# Mutations in a minibinder against a Trypanosoma membrane protein

The target is a membrane protein from Trypanosoma, or possibly one domain of it.

Target sequence: MPTEKNPLLTAAASSGLIGVVAGAFGVHYLRDRLTAAKLSSWTSAVQFNLIHSAAQLAVIALLNREDPQTPAAKHLNRASQLMLTGTVLFSGSIYALCLGVLPKVMGPLTPIGGISLMLGWISAALAGL

Starting binder sequence: DLSNLSKDTKLEILDDLITIIFLVAAYKSHNKVLKKYEKELEKNKGKDKKKEKDAKESIIARKIVQAIIVIYISYNIYEIITILKENL

Modelled complex:
Amino acid sequence: MPTEKNPLLTAAASSGLIGVVAGAFGVHYLRDRLTAAKLSSWTSAVQFNLIHSAAQLAVIALLNREDPQTPAAKHLNRASQLMLTGTVLFSGSIYALCLGVLPKVMGPLTPIGGISLMLGWISAALAGL
Amino acid sequence: DLSNLSKDTKLEILDDLITIIFLVAAYKSHNKVLKKYEKELEKNKGKDKKKEKDAKESIIARKIVQAIIVIYISYNIYEIITILKENL
Repeated sequence: MPTEKNPLLTAAASSGLIGVVAGAFGVHYLRDRLTAAKLSSWTSAVQFNLIHSAAQLAVIALLNREDPQTPAAKHLNRASQLMLTGTVLFSGSIYALCLGVLPKVMGPLTPIGGISLMLGWISAALAGL
Repeated sequence: DLSNLSKDTKLEILDDLITIIFLVAAYKSHNKVLKKYEKELEKNKGKDKKKEKDAKESIIARKIVQAIIVIYISYNIYEIITILKENL
């Protein structure tokens, strides 16, 4: 039997791994190198990263139980992609901002990431209707 | 005749419409910030080279983000049009 690939699962798990690594990096390295405000932002970014990685995995588990042709599968697939994109833009931009990397580009990306996360939850809710 | 659309089709359109509404709000929010930087550029033009450069870079970053927003808005509009053509 051919082996099926699941790139959404791989992406969600990789996002979770990055969140754990970022959390460890914050505790072991950044605690003494960032201002209190930046460390607080970093910690929030880790929290959102981990929560929405878990949300992505849950959405993917629900998606895998659906026939791909159903409307619910469409909403769940959209939700997974929006949550992934939102995690990368929201938490990724905050990580970069805390490290002083490209702040003029990363600043605008944070609220776009937040919107993407909100739209992901909305799409997941619509799958239940 | 929109009343003939199934519940599931209406929910697909609703998902796209909500997305467009959020993206339009994001565009308007970035546009307000963009206009503030444009005023700051005029204020500091020829007076403070560092502040002038910082304003120019911020304007470019915001315009890039707005272009991405417009592309995604256009995609969702296209999806709605396609759904209507297939079901009407």

All structures and binding outcomes described here are computed rather than measured.

Variant 1. T19V, in the binder's first helix, ranks far lower than the starting design, which remains the template for the next mutation. T19 hydrogen-bonds to target R78 and rests against target L119, whereas the valine variant cannot be placed reliably on the target. Valine is about the size of threonine but has a methyl in place of the hydroxyl, so losing the bond to the arginine is the likely cause.

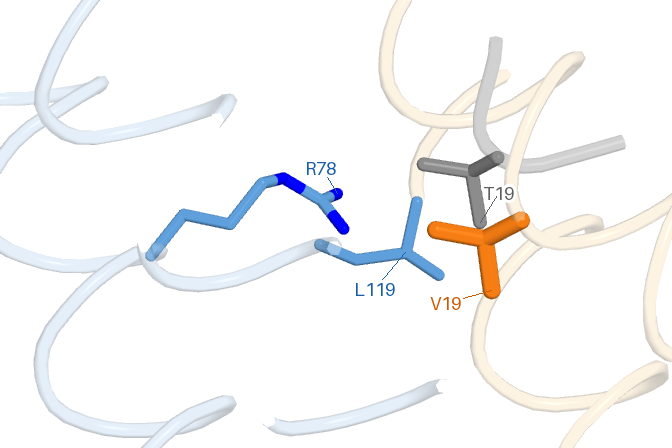
Binder mutation T19V beside target R78 and L119, with the old side chain in gray, the new one in orange and target residues in blue. These views use one predicted model apiece and draw its polar contacts as dashes; the text goes by what most predictions agree on, which may be fewer bonds.

Variant 2. N76H, in the binder's second helix, is predicted to diminish binding sharply and is dropped. N76 also hydrogen-bonds to target R78, and with histidine no dependable binding arrangement emerges. The bulkier ring may be unable to put an acceptor where the asparagine amide meets the arginine.

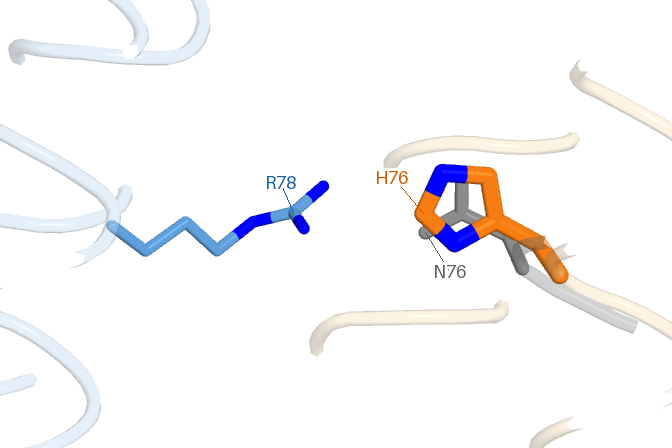
Binder mutation N76H with target R78.

Variant 3. With S58Q in its second helix, the binder ranks lower, and the template is unchanged. S58 only grazes target K104, and the position of the glutamine variant on the target is uncertain. So slight an original contact does not explain the decline.

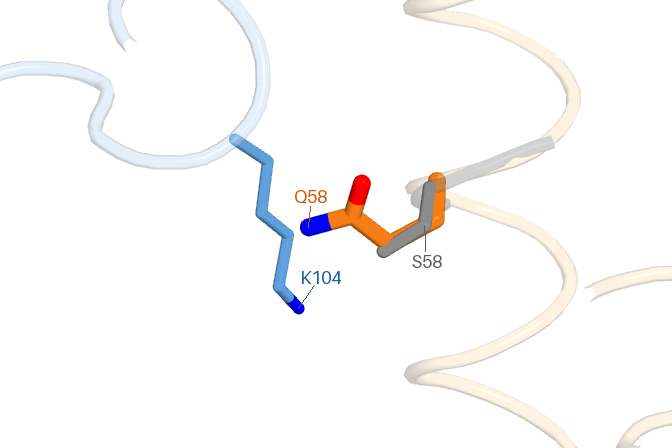
Binder mutation S58Q next to target K104.

Variant 4. The first-helix mutation D15Q is predicted to diminish binding and is not kept. Binder D15 forms a salt bridge with target R78, hydrogen-bonds to target H75 and S123, and lies against target L126. The variant has no reliably modelled complex. Glutamine is neutral and longer than aspartate, so it gives up the charge pairing and probably fits the neighboring polar groups less well.

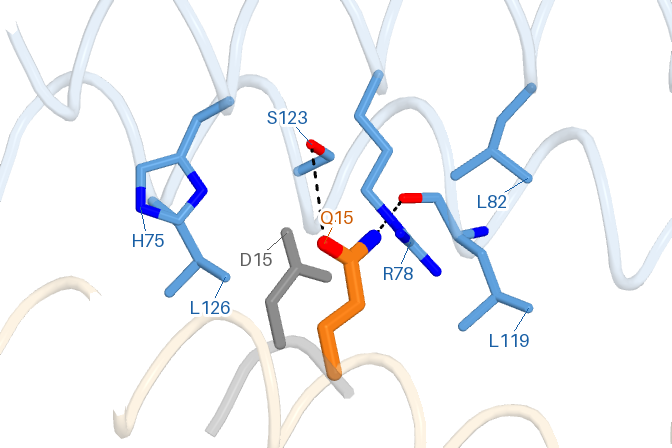
Binder mutation D15Q among target H75, R78, L82, L119, S123 and L126.

Variant 5. I69L, in the second helix, ranks higher and becomes the template. Both side chains make hydrophobic contact with target I112. Elsewhere, binder E12 stops packing against target K74 while keeping their salt bridge, and binder F22 loses touch with target I115 and I122. These contacts offer no clear reason for the improvement.

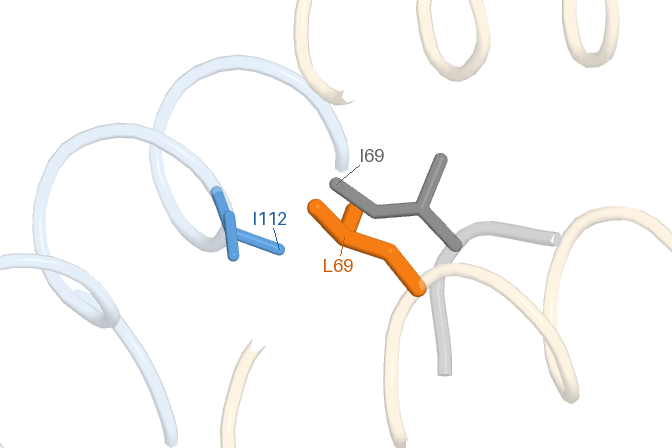
Binder mutation I69L beside target I112.

Variant 6. S58N is predicted to boost binding and is carried forward. Asparagine lies against target K104, which serine only brushes. Farther along the second helix, binder Y72 gains contact with target T85 and S116, while binder K7 loses its hydrogen bond to the backbone of target L129. Fuller contact with the lysine and the new seating of the tyrosine may account for the gain, though they do not show why the similar glutamine fares worse at position 58.

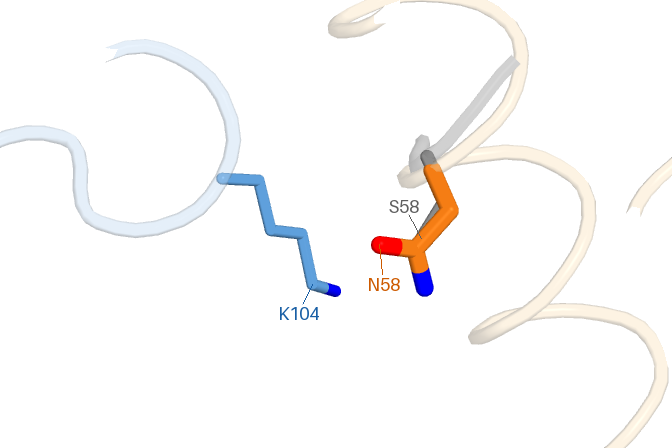
Binder mutation S58N with target K104.

Variant 7. The binder ranks higher with T19S, and the mutation joins the template. Like threonine, serine hydrogen-bonds to target R78 and touches target L119. Taken with the valine result, this suggests that the hydroxyl is the important part of the side chain and that the methyl is dispensable. Serine may have more freedom to aim its hydroxyl at the arginine, but the contacts themselves are unchanged.

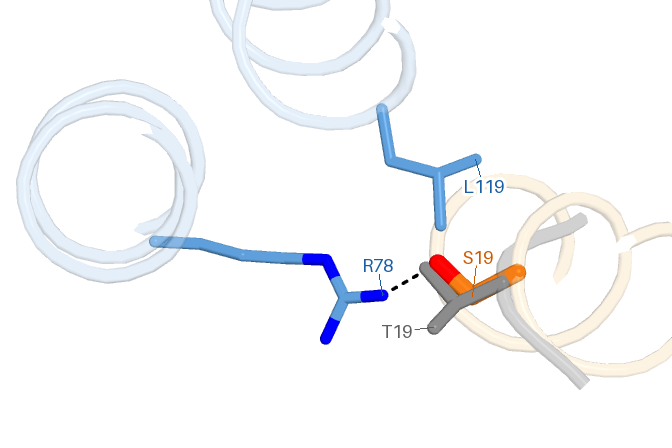
Binder mutation T19S near target R78 and L119.

Variant 8. L23V in the first helix and E57Y in the second together rank far lower, and neither is kept. In the template, binder L23 only skims target I115 and L119, while binder E57 lies alongside target K104 and forms a salt bridge with it. The double mutant cannot be placed with any certainty. Losing the negative charge beside the lysine is a plausible cause, but valine is also less suited to helices than leucine, and the two effects cannot be separated.

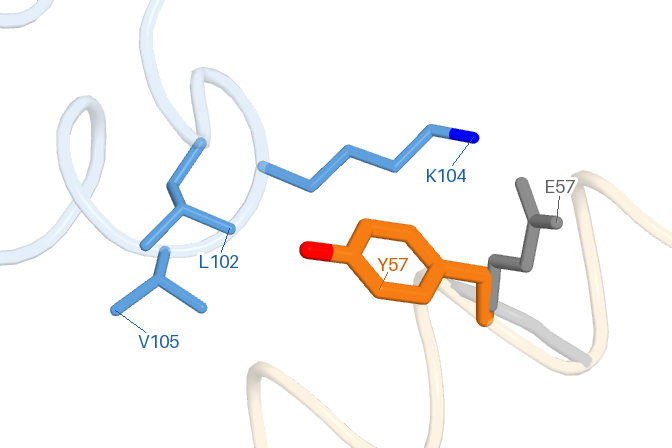
Binder mutation E57Y, with the variant laid onto the earlier design's pose, near target L102, K104 and V105.

Variant 9. E12L in the first helix, combined with the reversion L69I, is predicted to boost binding, and both enter the template. Binder position 12 exchanges a salt bridge with target K74 for packing against target P71, K74 and H75. Leucine plausibly suits the surface formed by the two rings and the hydrocarbon stem of the lysine. Binder position 69 stays in contact with target I112. Elsewhere, binder I64 now meets target V105, and binder Y72 leaves target L82 and I112 to touch L89 and hydrogen-bond to T85. The gain belongs to the pair, since neither mutation is tried alone on this template.

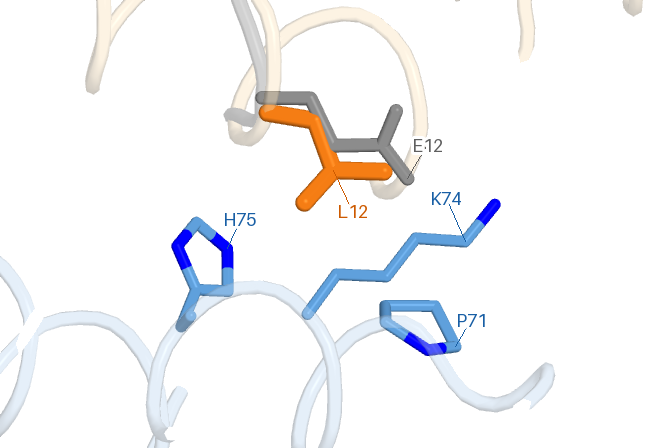
Binder mutation E12L beside target P71, K74 and H75.

Variant 10. D16E, in the first helix, leaves the ranking about the same, so the template keeps aspartate. Glutamate preserves the salt bridge with target R78 and adds packing against it. However, binder E79 loses both its salt bridge and its packing with that arginine, and binder V65 parts from target L109. The longer acid may simply take over contact with R78 that another residue already provides.

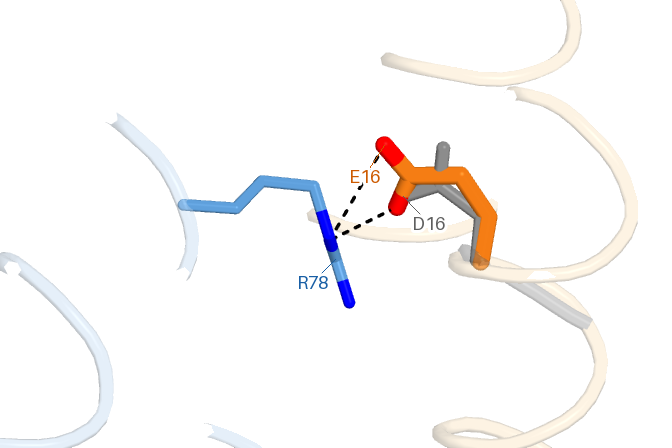
Binder mutation D16E with target R78.

Variant 11. A large drop in predicted binding follows D15A, which is discarded. Alanine makes no consistent contact with the target, so the aspartate's interactions with target H75, R78, S123 and L126 all disappear. Binder Y72 also loses its hydrogen bond to target T85. A methyl group offers neither charge nor hydrogen bonding, and the result supports the view that the carboxylate anchors this part of the interface.

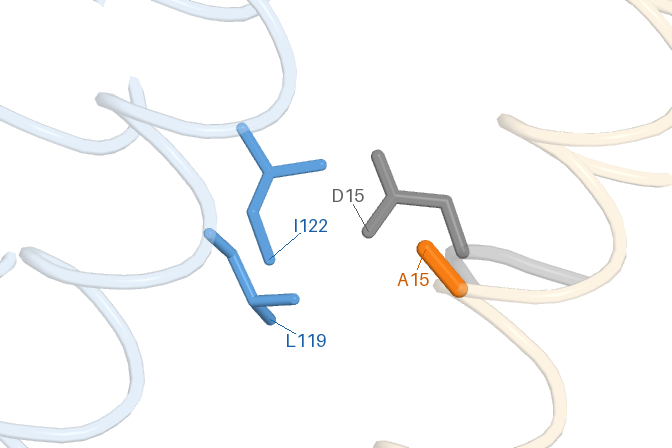
Binder mutation D15A, with the old binder laid onto the new pose, near target L119 and I122.

Variant 12. D54E, in the second helix, ranks about level with the template and is not adopted. Either acid forms a salt bridge with target K104, and binder Y72 regains contact with target I112 without evident benefit. The flexible lysine can probably reach a carboxylate on either length of side chain.

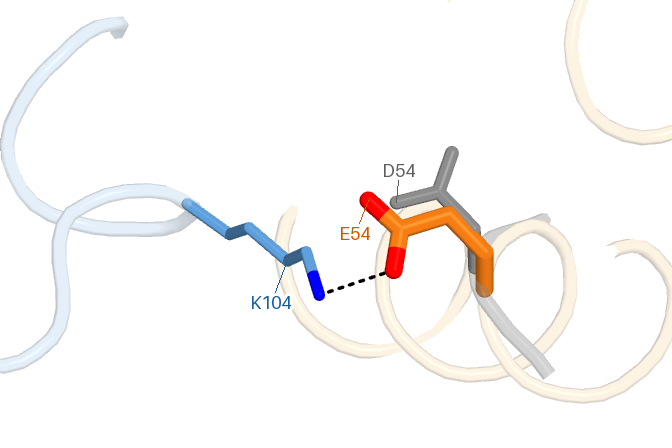
Binder mutation D54E next to target K104.

Variant 13. Predicted binding is essentially unchanged by E86L, near the end of the second helix, and the template keeps glutamate. Binder E86 has only a glancing contact with target K74, and leucine finds no lasting partner. The position appears too peripheral for the lost charge or the added hydrophobic surface to matter.

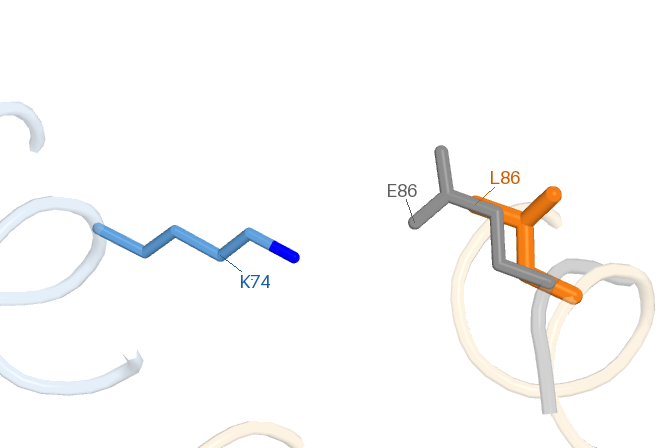
Binder mutation E86L with target K74.

Variant 14. D15S ranks far lower, so aspartate stays. Serine hydrogen-bonds to target R78 but lacks the salt bridge and the hydrogen bonds to target H75 and S123. Its neighbors along the first helix lose contacts too: I18 with target I122, F22 with target L119, and the S19 hydrogen bond to target R78. Binder L12 gains a backbone hydrogen bond to that arginine, and binder V65 and Y72 reach target V105 and I112 respectively, but these evidently do not compensate. A small, neutral polar group seems insufficient at position 15.

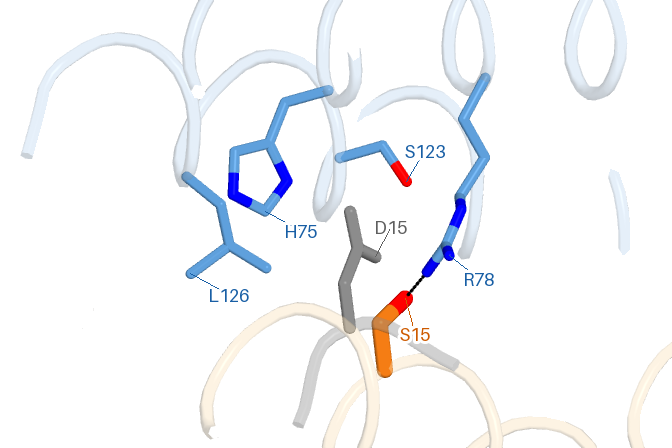
Binder mutation D15S among target H75, R78, S123 and L126.

Variant 15. I64T, in the second helix, makes little difference to the ranking and is not carried forward. Isoleucine touches target V105, while the smaller, more polar threonine has no persistent contact. This hydrophobic contact seems to contribute little, perhaps because binder A61 also covers V105.

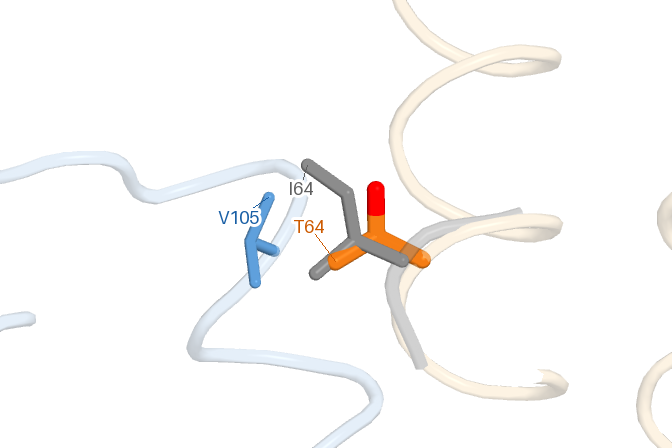
Binder mutation I64T beside target V105.

Variant 16. N58W is predicted neither to boost nor to diminish binding appreciably, and asparagine remains in the template. Tryptophan lies against target K104 as asparagine does, while binder L23 gains contact with target L119 and binder V65 with target V105. Position 58 apparently has room for a large ring, so bulk alone is unlikely to explain the earlier glutamine result.

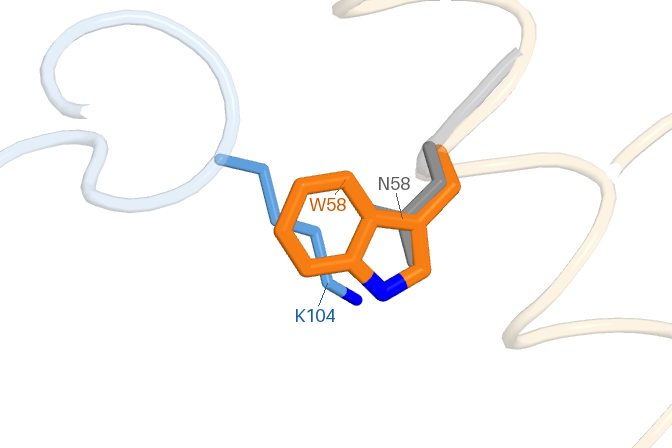
Binder mutation N58W with target K104.

The best design overall is variant 9, which ranks far higher than the start and has a confidently predicted interface. It carries E12L, T19S and S58N, with position 69 back at its original isoleucine.

Final binder sequence: DLSNLSKDTKLLILDDLISIIFLVAAYKSHNKVLKKYEKELEKNKGKDKKKEKDAKENIIARKIVQAIIVIYISYNIYEIITILKENL

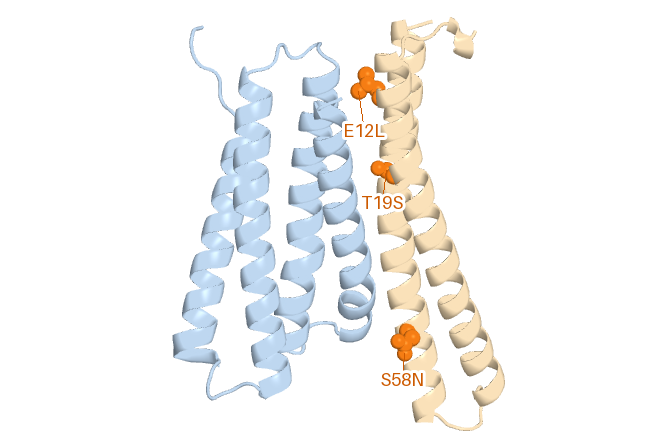
The whole final complex, with the target in pale blue, the binder in pale orange and the side chains that differ from the start as orange spheres.

The predictions favor a binder that surrounds target R78 with acids and hydrogen-bond acceptors. The clearest preference is for aspartate at binder position 15, which pairs with the arginine while bonding to target H75 and S123. A small hydroxyl side chain is favored at binder position 19, serine more than threonine, and asparagine is favored over histidine at 76. Binder D16 and E79 add salt bridges to the same arginine, with either acid acceptable at 16. Around target K104, the favored binder has either acid at 54, glutamate at 57 and asparagine at 58, where tryptophan does about as well.

Nonpolar side chains supply much of the remaining modelled interface. On the binder's first helix, L12 covers target P71, K74 and H75, while I18 and F22 cover target M118, L119 and I122. On the second, A61, V65, I68 and I69 follow the target from V105 to I112, and Y72 combines packing with hydrogen bonds to target T85 and S116. Most of these are supported by modelled contacts alone, and the benefit of L12 is seen only together with the return to I69. Binder positions 64 and 86 tolerate the mutations tried. The predictions disfavor glutamine at 58, the combination of L23V and E57Y, and above all the loss of the carboxylate at 15, the hydroxyl at 19 or the amide at 76.